# Mutational analysis of a minibinder against a bacterial PilZ domain-containing protein

The surface covered by the binder combined β-strands with their adjoining loops, offering exposed hydrophobic side chains bordered by basic ones. It belonged to a bacterial PilZ domain-containing protein, and the binder was a helical miniprotein of 74 residues. All structures and binding effects were computed, and none was measured.

Target sequence: MVSKVLVNPLGWAVIICPDCGVKTITKPEKELQNKVLDRVCTCGAKYQLLFDTRSAHRKRCSLPGILLAEKDIPVVIKNISEIGASFSFEDHVNGLEIGSFYKLKMKINQDWIEGVTKITRVHKNVVGVTFSEIDTDHKKIIGSYSPPS

Starting binder: QEINFEGLSRELRRELKRMERLYFRLKREGRLSRRERRFIRKFEDFMIYMAFDEYDNARESFRELMRMLRELMQ

The two are predicted to dock like this:
């Protein structure tokens, strides 16, 4: 399993263990970028990293959304792409674990679209996900979406 | 005004480097004041939000860090 880790414009990356969710902040050397590296977490997990400096940037936005957990929880979609999204709650939400799956509904213009998402990142009231299941028609809606500047 | 992390001004870049240097210095020290611990936590928030492409929270964190940095320099 290879975890892709974005190197932000400031040269920093945050490594998130896929098993325990622990965060490690680093400034990767240029020689390590775009190479698959082995890593062992203090929790014992073994996984591979790829530091990615190419833009995997999602479209920044402020869209209404609903996370379908035990109950429906309103969220604000903060960025979105055809492969994932980040969203925030008004308050901290307990019980969201890395690797858990939830359906996410998102309103883009006049359309409600949805996908099954896997939690990949959690920090306070902000959650990052990847789409594990999303219809091609809904991907097209995301792809054609132009957020306001 | 919105902080532009993709096109940093010379002043902003200087302040970020000061924050970076302070962060790593404080992480090495074993005895930290309450203000210094708060700075560490907020700088980590900032870096995490940047990694999430969550620029609204990153900007809020950065503004708070600017205030904290000025307080620590008093």

Binder helix 1 lay against the target loop bearing Leu10 and Trp12, while helix 2 crossed the strands bearing Val14, Ile25 and His123. Each variant was made from, and compared with, the reference, meaning the best design so far. All mutations were in the binder.

## 1. p.Phe52Ser

The mutation p.Phe52Ser was predicted to be harmful. In helix 2, Phe52 had rested on target Ile16, Arg121, Val122, His123 and Val126. With serine the binder could not be placed reliably, perhaps because so small and polar a side chain left that patch uncovered.

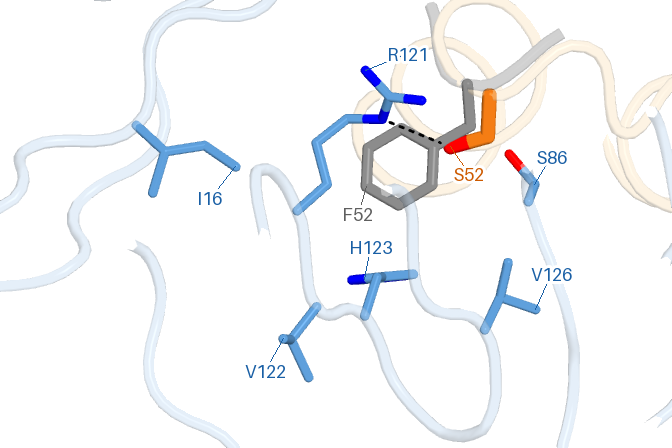
Close-up of p.Phe52Ser near target Ile16, Arg121 and His123, with the old side chain gray, the new one orange and target residues blue. Only one of the repeated predictions is pictured each time, with dashes for its possible hydrogen bonds; some don't hold up in repeat predictions, and the text doesn't count them.

## 2. p.Leu8Phe + p.Asp45Pro + p.Asp53Asn

Computed binding went down with p.Leu8Phe + p.Asp45Pro + p.Asp53Asn, and the pose became uncertain. Leu8 had touched target Leu10, Asp45 had bonded to target His123 and Lys124, and the Asp53 backbone to target Asn79. Proline may have distorted helix 2, although no mutation was isolated.

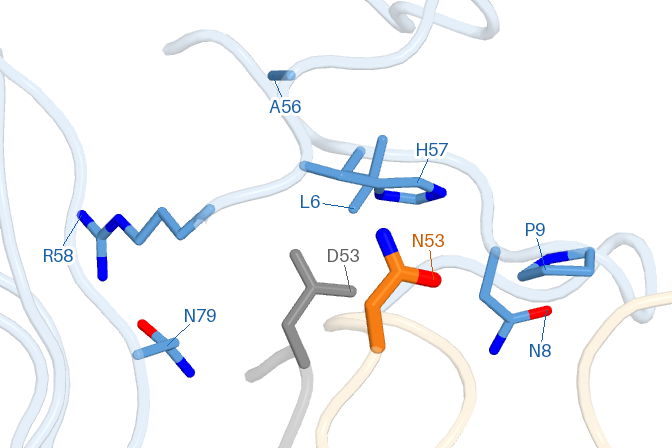
Close-up of p.Asp53Asn, laid onto the earlier pose, near target Arg58 and Asn79.

## 3. p.Ile48Trp

The p.Ile48Trp variant was a poorer predicted binder. Ile48, in helix 2, had fitted against target Val14, Lys23 and His123. No dependable pose emerged with tryptophan, suggesting that the larger ring was not readily accommodated in this sequence.

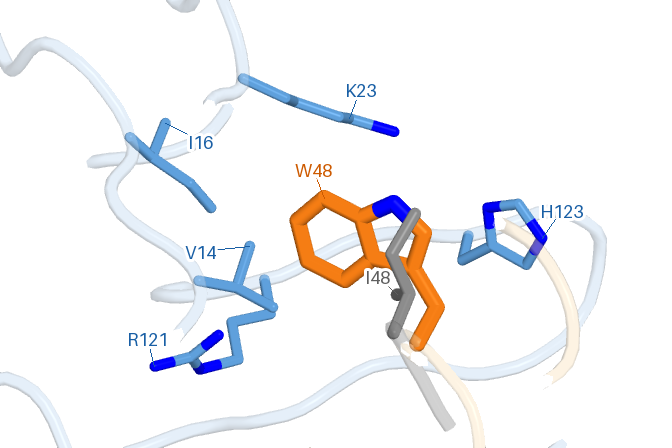
Close-up of p.Ile48Trp with target Val14, Lys23 and His123.

## 4. p.Glu44Trp + p.Ala51Tyr

With p.Glu44Trp + p.Ala51Tyr, the modelled interface deteriorated sharply. Glu44 had lain against target Ile25, and Ala51 against target Val14. The binder lost its defined placement, possibly because one or both rings crowded this face of helix 2.

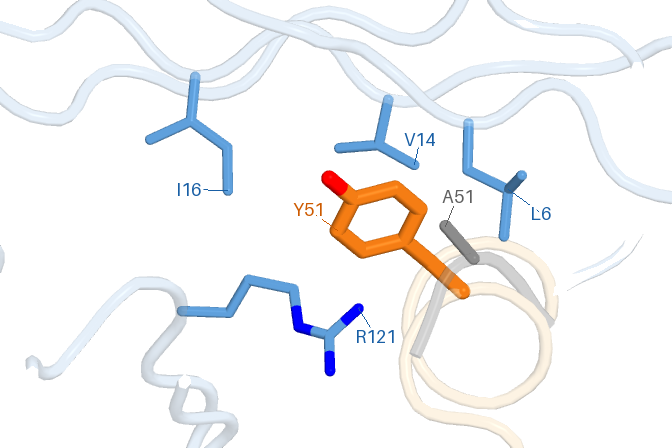
Close-up of p.Ala51Tyr with target Leu6, Val14 and Ile16.

## 5. p.Asp45Thr

By the model, p.Asp45Thr made the design less likely to bind and left its position unresolved. Asp45 had formed a hydrogen bond to target His123 and a salt bridge to target Lys124. Uncharged threonine cannot form that bridge, which may explain the loss.

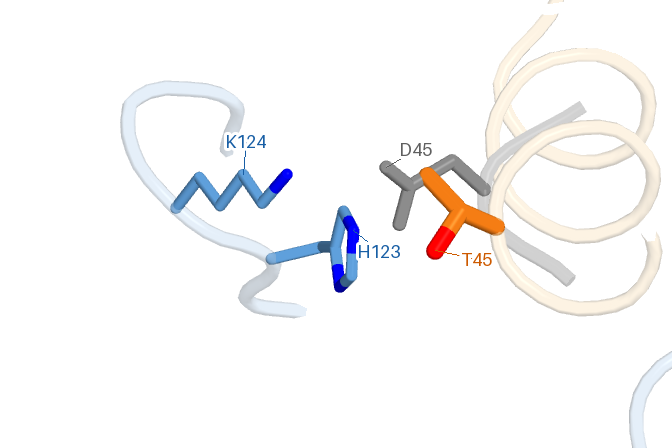
Close-up of p.Asp45Thr with target His123 and Lys124.

## 6. p.Met47Ile

The mutation p.Met47Ile was predicted to be helpful and entered the reference. Both side chains met target Trp12 and Ile25 from helix 2, so the contacts alone did not explain the gain. Branched, less flexible isoleucine may have fitted this hydrophobic patch more snugly.

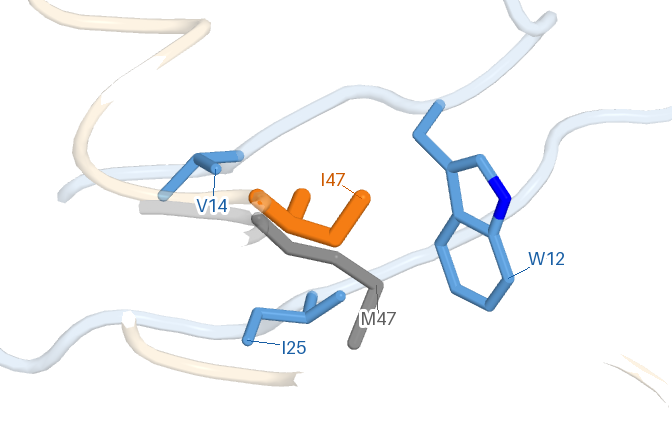
Close-up of p.Met47Ile with target Trp12, Val14 and Ile25.

## 7. p.Glu29Arg + p.Ile47Met + p.Asn57Glu

Combining p.Glu29Arg + p.Ile47Met + p.Asn57Glu gave a poorer predicted binder. Position 29 stayed clear of the target, and position 57 only grazed it. Met47 still met target Trp12 and Ile25, but binder Tyr23 lost Trp12. Binder Glu54 gained hydrogen bonds to target Asn79 and Ser86, yet the reversal of the previous mutation plausibly mattered more.

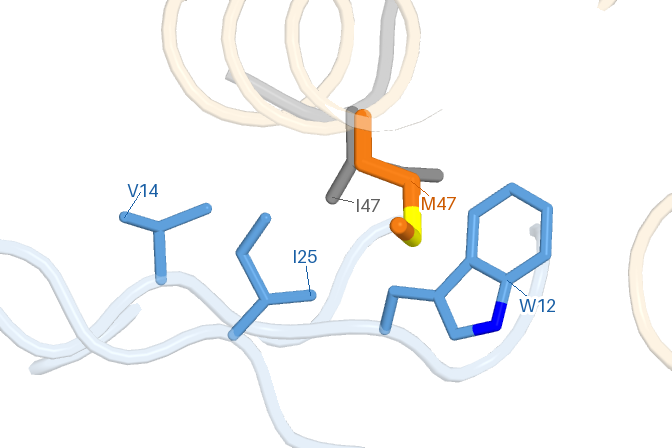
Close-up of p.Ile47Met with target Trp12, Val14 and Ile25.

## 8. p.Glu20Ile

Computed binding fell steeply with p.Glu20Ile, and no trustworthy pose remained. From helix 1, Glu20 had lain against target Trp12, hydrogen-bonded to it and formed a salt bridge with target Lys27. Isoleucine can supply neither polar interaction, a likely cause of the decline.

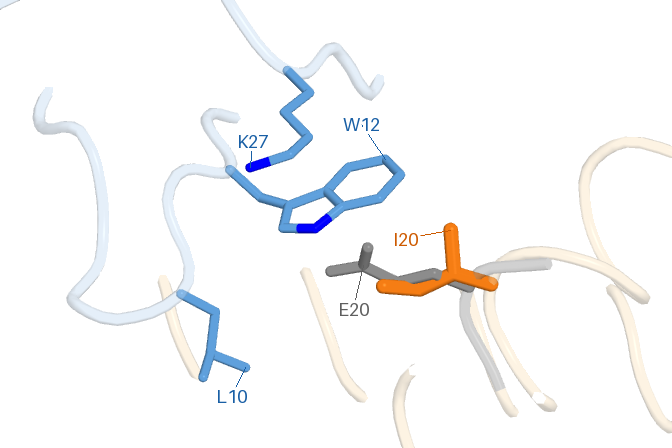
Close-up of p.Glu20Ile with target Leu10, Trp12 and Lys27.

## 9. p.Ile47Ala

The modelled interface deteriorated with p.Ile47Ala. Alanine still reached target Trp12 and Ile25, but binder Tyr23 lost the former and binder Ile48 the latter. New contacts along target Asn8, Pro9 and Leu10 did not compensate, suggesting that a methyl group underfilled the site.

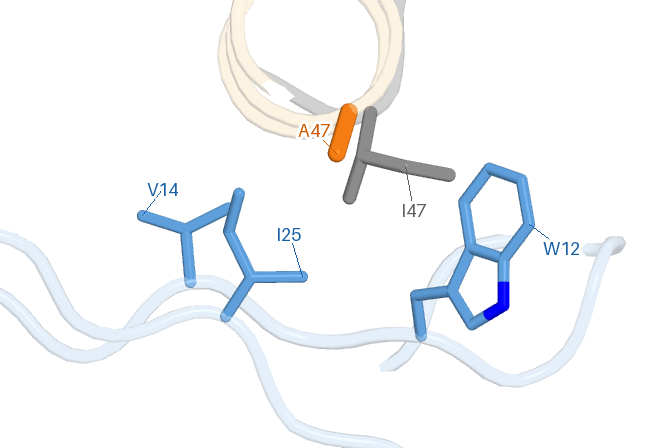
Close-up of p.Ile47Ala with target Trp12, Val14 and Ile25.

## 10. p.Glu20His

The p.Glu20His variant was much less likely to bind, by the model. Histidine preserved both the packing and the hydrogen bond to target Trp12, but lost the salt bridge to target Lys27. Taken with the isoleucine variant, this pointed to the negative charge as the important feature.

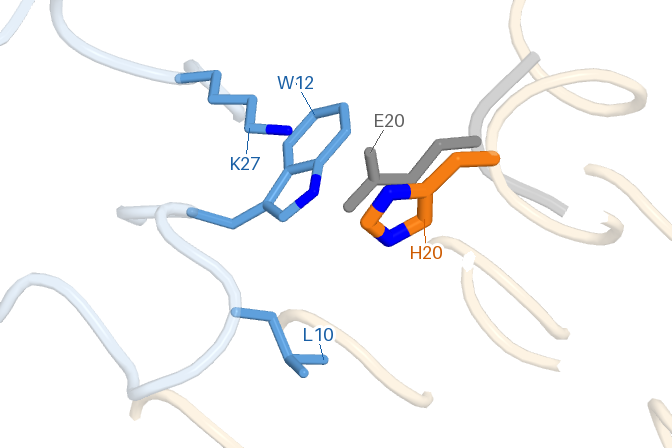
Close-up of p.Glu20His with target Leu10, Trp12 and Lys27.

## 11. p.Glu44Leu + p.Ile48Arg + p.Met50Gln

Together, p.Glu44Leu + p.Ile48Arg + p.Met50Gln were predicted to be very harmful, leaving the binder without a settled position. Glu44 had touched target Ile25, and Met50 had brushed target Asn8 and Leu10. Ile48 had sat among target Val14, Lys23, Ile25 and His123, where arginine might be repelled by the lysine, though its effect was not separated.

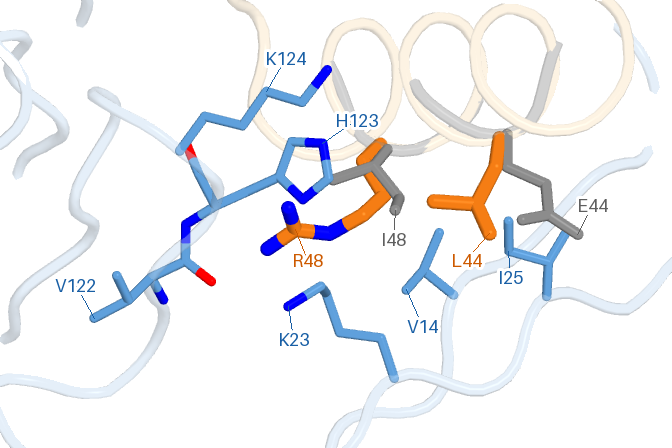
Close-up of p.Ile48Arg and p.Glu44Leu, laid onto the earlier pose, near target Val14, Lys23 and Ile25.

## 12. p.Ala51Thr

Computed binding went up with p.Ala51Thr, which was carried forward. Threonine kept alanine's contact with target Val14 and added a hydrogen bond to target Asn8. Its methyl and hydroxyl groups apparently suited this boundary between nonpolar and polar surface, despite lost packing by binder Leu8 and Ile48.

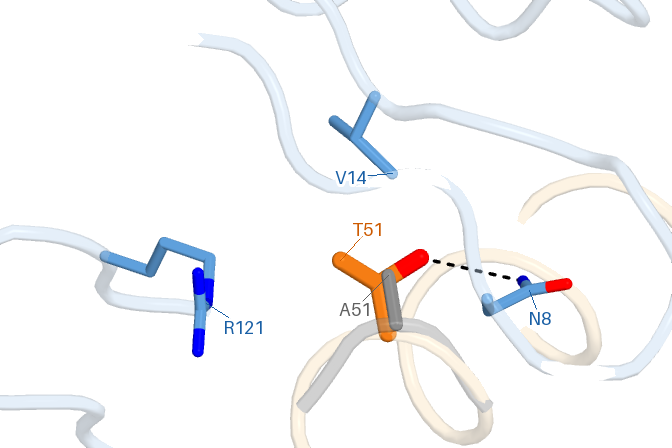
Close-up of p.Ala51Thr with target Asn8, Val14 and Arg121.

## 13. p.Phe43Val + p.Met50Ile + p.Phe52Lys

The combination p.Phe43Val + p.Met50Ile + p.Phe52Lys was predicted to be harmless but no better, so the reference stood. Val43 lost phenylalanine's contacts with target Trp12 and Ile25, and Lys52 left the patch around target His123. The pose shifted, with Ile50 meeting target Asn8 as well as Leu10 and binder Glu2 bonding to target His123, which may have offset the losses.

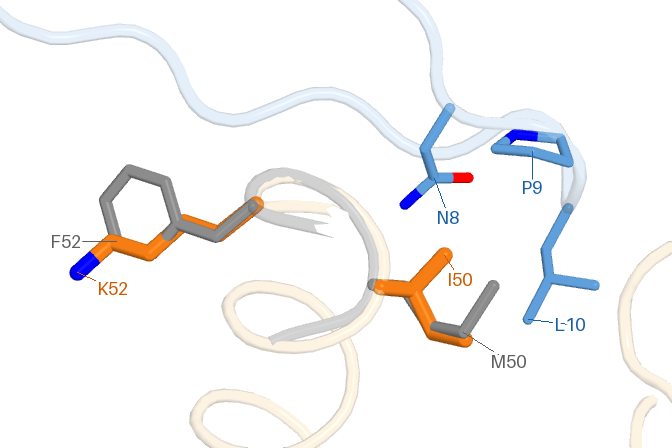
Close-up of p.Phe52Lys and p.Met50Ile, with the old binder laid onto the new pose, showing target Asn8, Pro9 and Leu10.

## 14. p.Leu8Trp + p.Met50Val + p.Tyr55Gln

Computed binding was essentially unchanged by p.Leu8Trp + p.Met50Val + p.Tyr55Gln, and none was retained. Trp8 lost leucine's faint contact with target Leu10, Val50 added target Asn8, and Gln55 hydrogen-bonded to target Arg60. These gains may have been balanced by lost packing on target Val122, His123 and Val126.

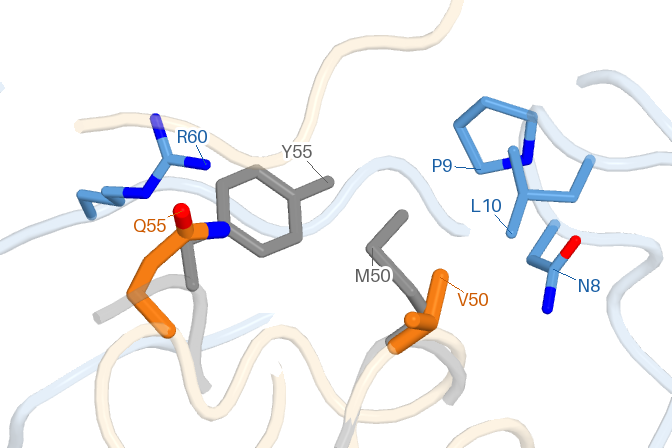
Close-up of p.Met50Val and p.Tyr55Gln with target Asn8, Leu10 and Arg60.

## 15. p.Glu44Phe + p.Ile48Trp + p.Tyr55Asn

The variant p.Glu44Phe + p.Ile48Trp + p.Tyr55Asn was a better predicted binder and became the reference. Phe44 extended beyond target Ile25 to Lys23, Thr24 and His123. Trp48 kept target Val14 and His123 and added Ile16, Lys23, Arg121 and Val122, whereas Asn55 only skimmed target Arg60.

Broader aromatic coverage of the strands was the likely benefit. Since tryptophan alone had been unfavorable in variant 3, its value probably depended on neighbors such as binder Phe44, Ile47 or Thr51.

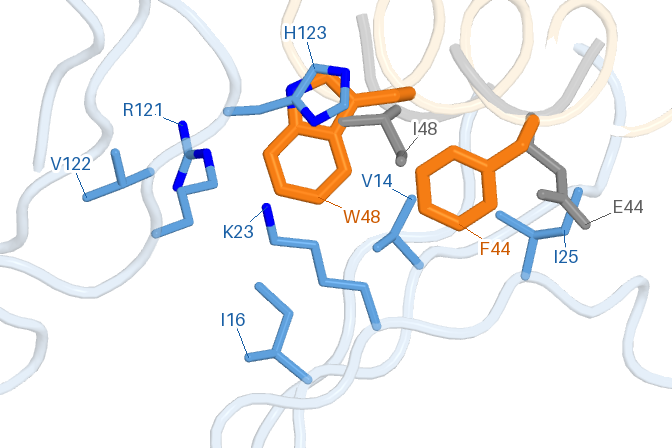
Close-up of p.Ile48Trp and p.Glu44Phe with target Val14, Ile16, Lys23, Ile25 and His123.

## 16. p.Asn55Trp

The mutation p.Asn55Trp was predicted to be neutral and was not kept. At the start of helix 3, tryptophan leaned on target Arg60 more fully than asparagine had, but this peripheral contact seemed to add little.

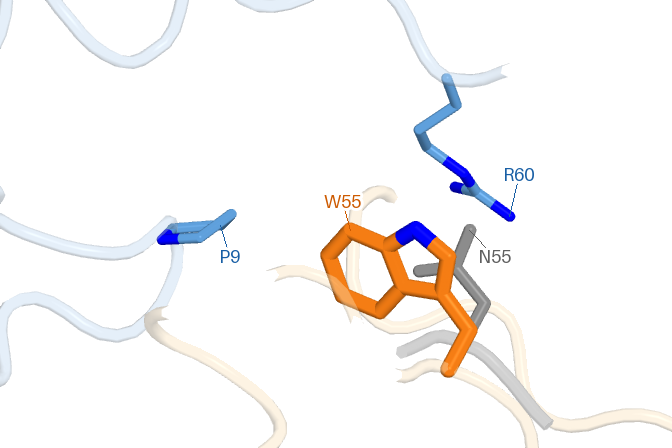
Close-up of p.Asn55Trp with target Pro9 and Arg60.

## 17. p.Asn55Tyr

With p.Asn55Tyr, computed binding stayed about level, and Asn55 remained. Tyrosine restored the original packing against target Arg60. Its lack of effect suggested that the gain in variant 15 had come from positions 44 and 48.

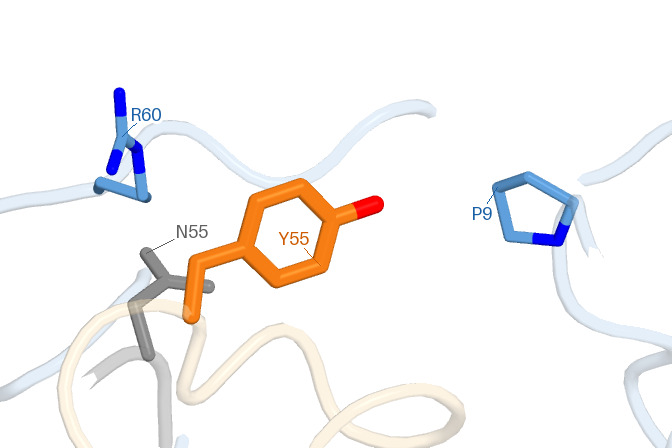
Close-up of p.Asn55Tyr with target Pro9 and Arg60.

## 18. p.Met50Val + p.Glu54Gln

The modelled interface improved with p.Met50Val + p.Glu54Gln, and both were carried forward. Val50 retained methionine's contacts with target Asn8 and Leu10, and binder Phe5 also reached Leu10. Loop position 54 moved from target Val126 to Arg121. Closer packing around Leu10 may have helped, but valine had also appeared in neutral variant 14, and neither mutation was tested alone.

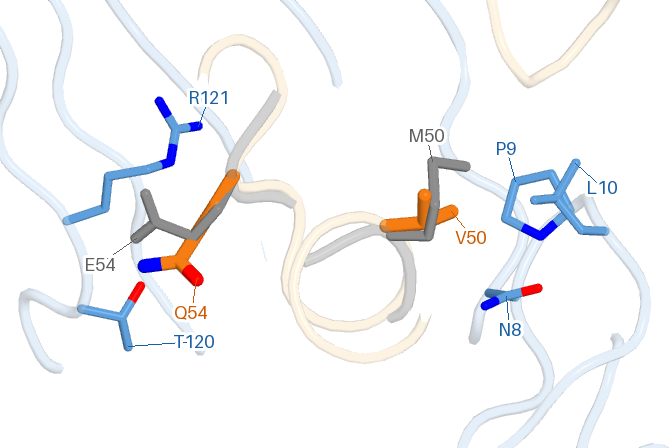
Close-up of p.Met50Val and p.Glu54Gln, with the old binder laid onto the new pose, showing target Asn8, Leu10 and Arg121.

## 19. p.Ile47Ala + p.Arg59Lys

The pair p.Ile47Ala + p.Arg59Lys gave a far poorer predicted binder. Lys59 no longer approached the like charge of target Arg60, and Ala47 still touched target Trp12 and Ile25. However, the pose shifted, and binder Tyr23 and Phe24 both lost Trp12. As in variant 9, shrinking position 47 probably undermined this hydrophobic cluster.

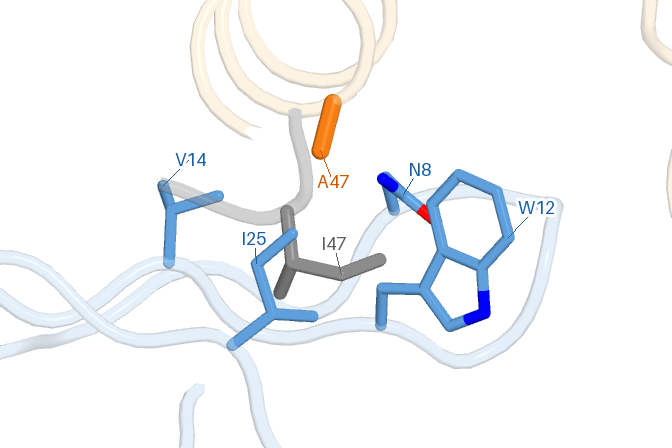
Close-up of p.Ile47Ala with target Trp12, Val14 and Ile25.

## What the predictions favored at this surface

Variant 18 was the best design overall, a far better predicted binder than the start, with a confidently modelled interface. It carried p.Glu44Phe + p.Met47Ile + p.Ile48Trp + p.Met50Val + p.Ala51Thr + p.Glu54Gln + p.Tyr55Asn.

Final binder: QEINFEGLSRELRRELKRMERLYFRLKREGRLSRRERRFIRKFFDFIWYVTFDQNDNARESFRELMRMLRELMQ

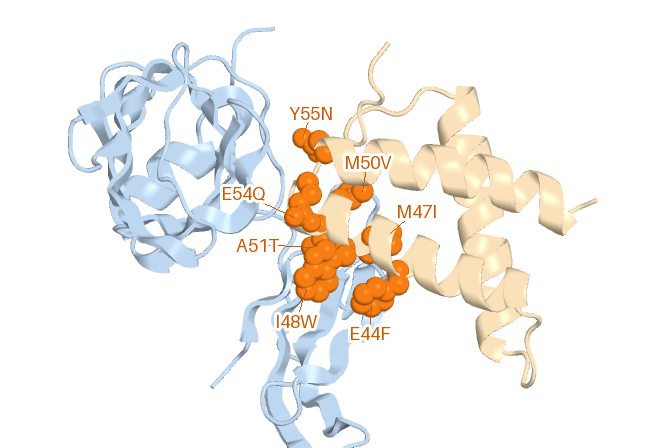
The final complex, with the target pale blue, the binder pale orange and side chains differing from the start as orange spheres.

The predictions favored a hydrophobic face on helix 2, supported by specific polar contacts. Binder position 47 preferred isoleucine against target Trp12 and Ile25. Phe44 and Trp48 were favored together over the strands bearing target Val14, Ile16, Lys23 and Ile25, and small, polar Thr51 linked target Val14 and Asn8. Val50 with Gln54 was also favored, whereas position 55 tolerated varied side chains. In helix 1, position 20 called for glutamate beside target Trp12 and Lys27.

The predictions argued against removing that charge, shrinking position 47 to alanine or introducing Trp48 without suitable neighbors. In the starting design, replacing Asp45 or reducing Phe52 to serine was also unfavorable. Tyr51 and Arg48 warranted caution too, although both were tested only in combinations.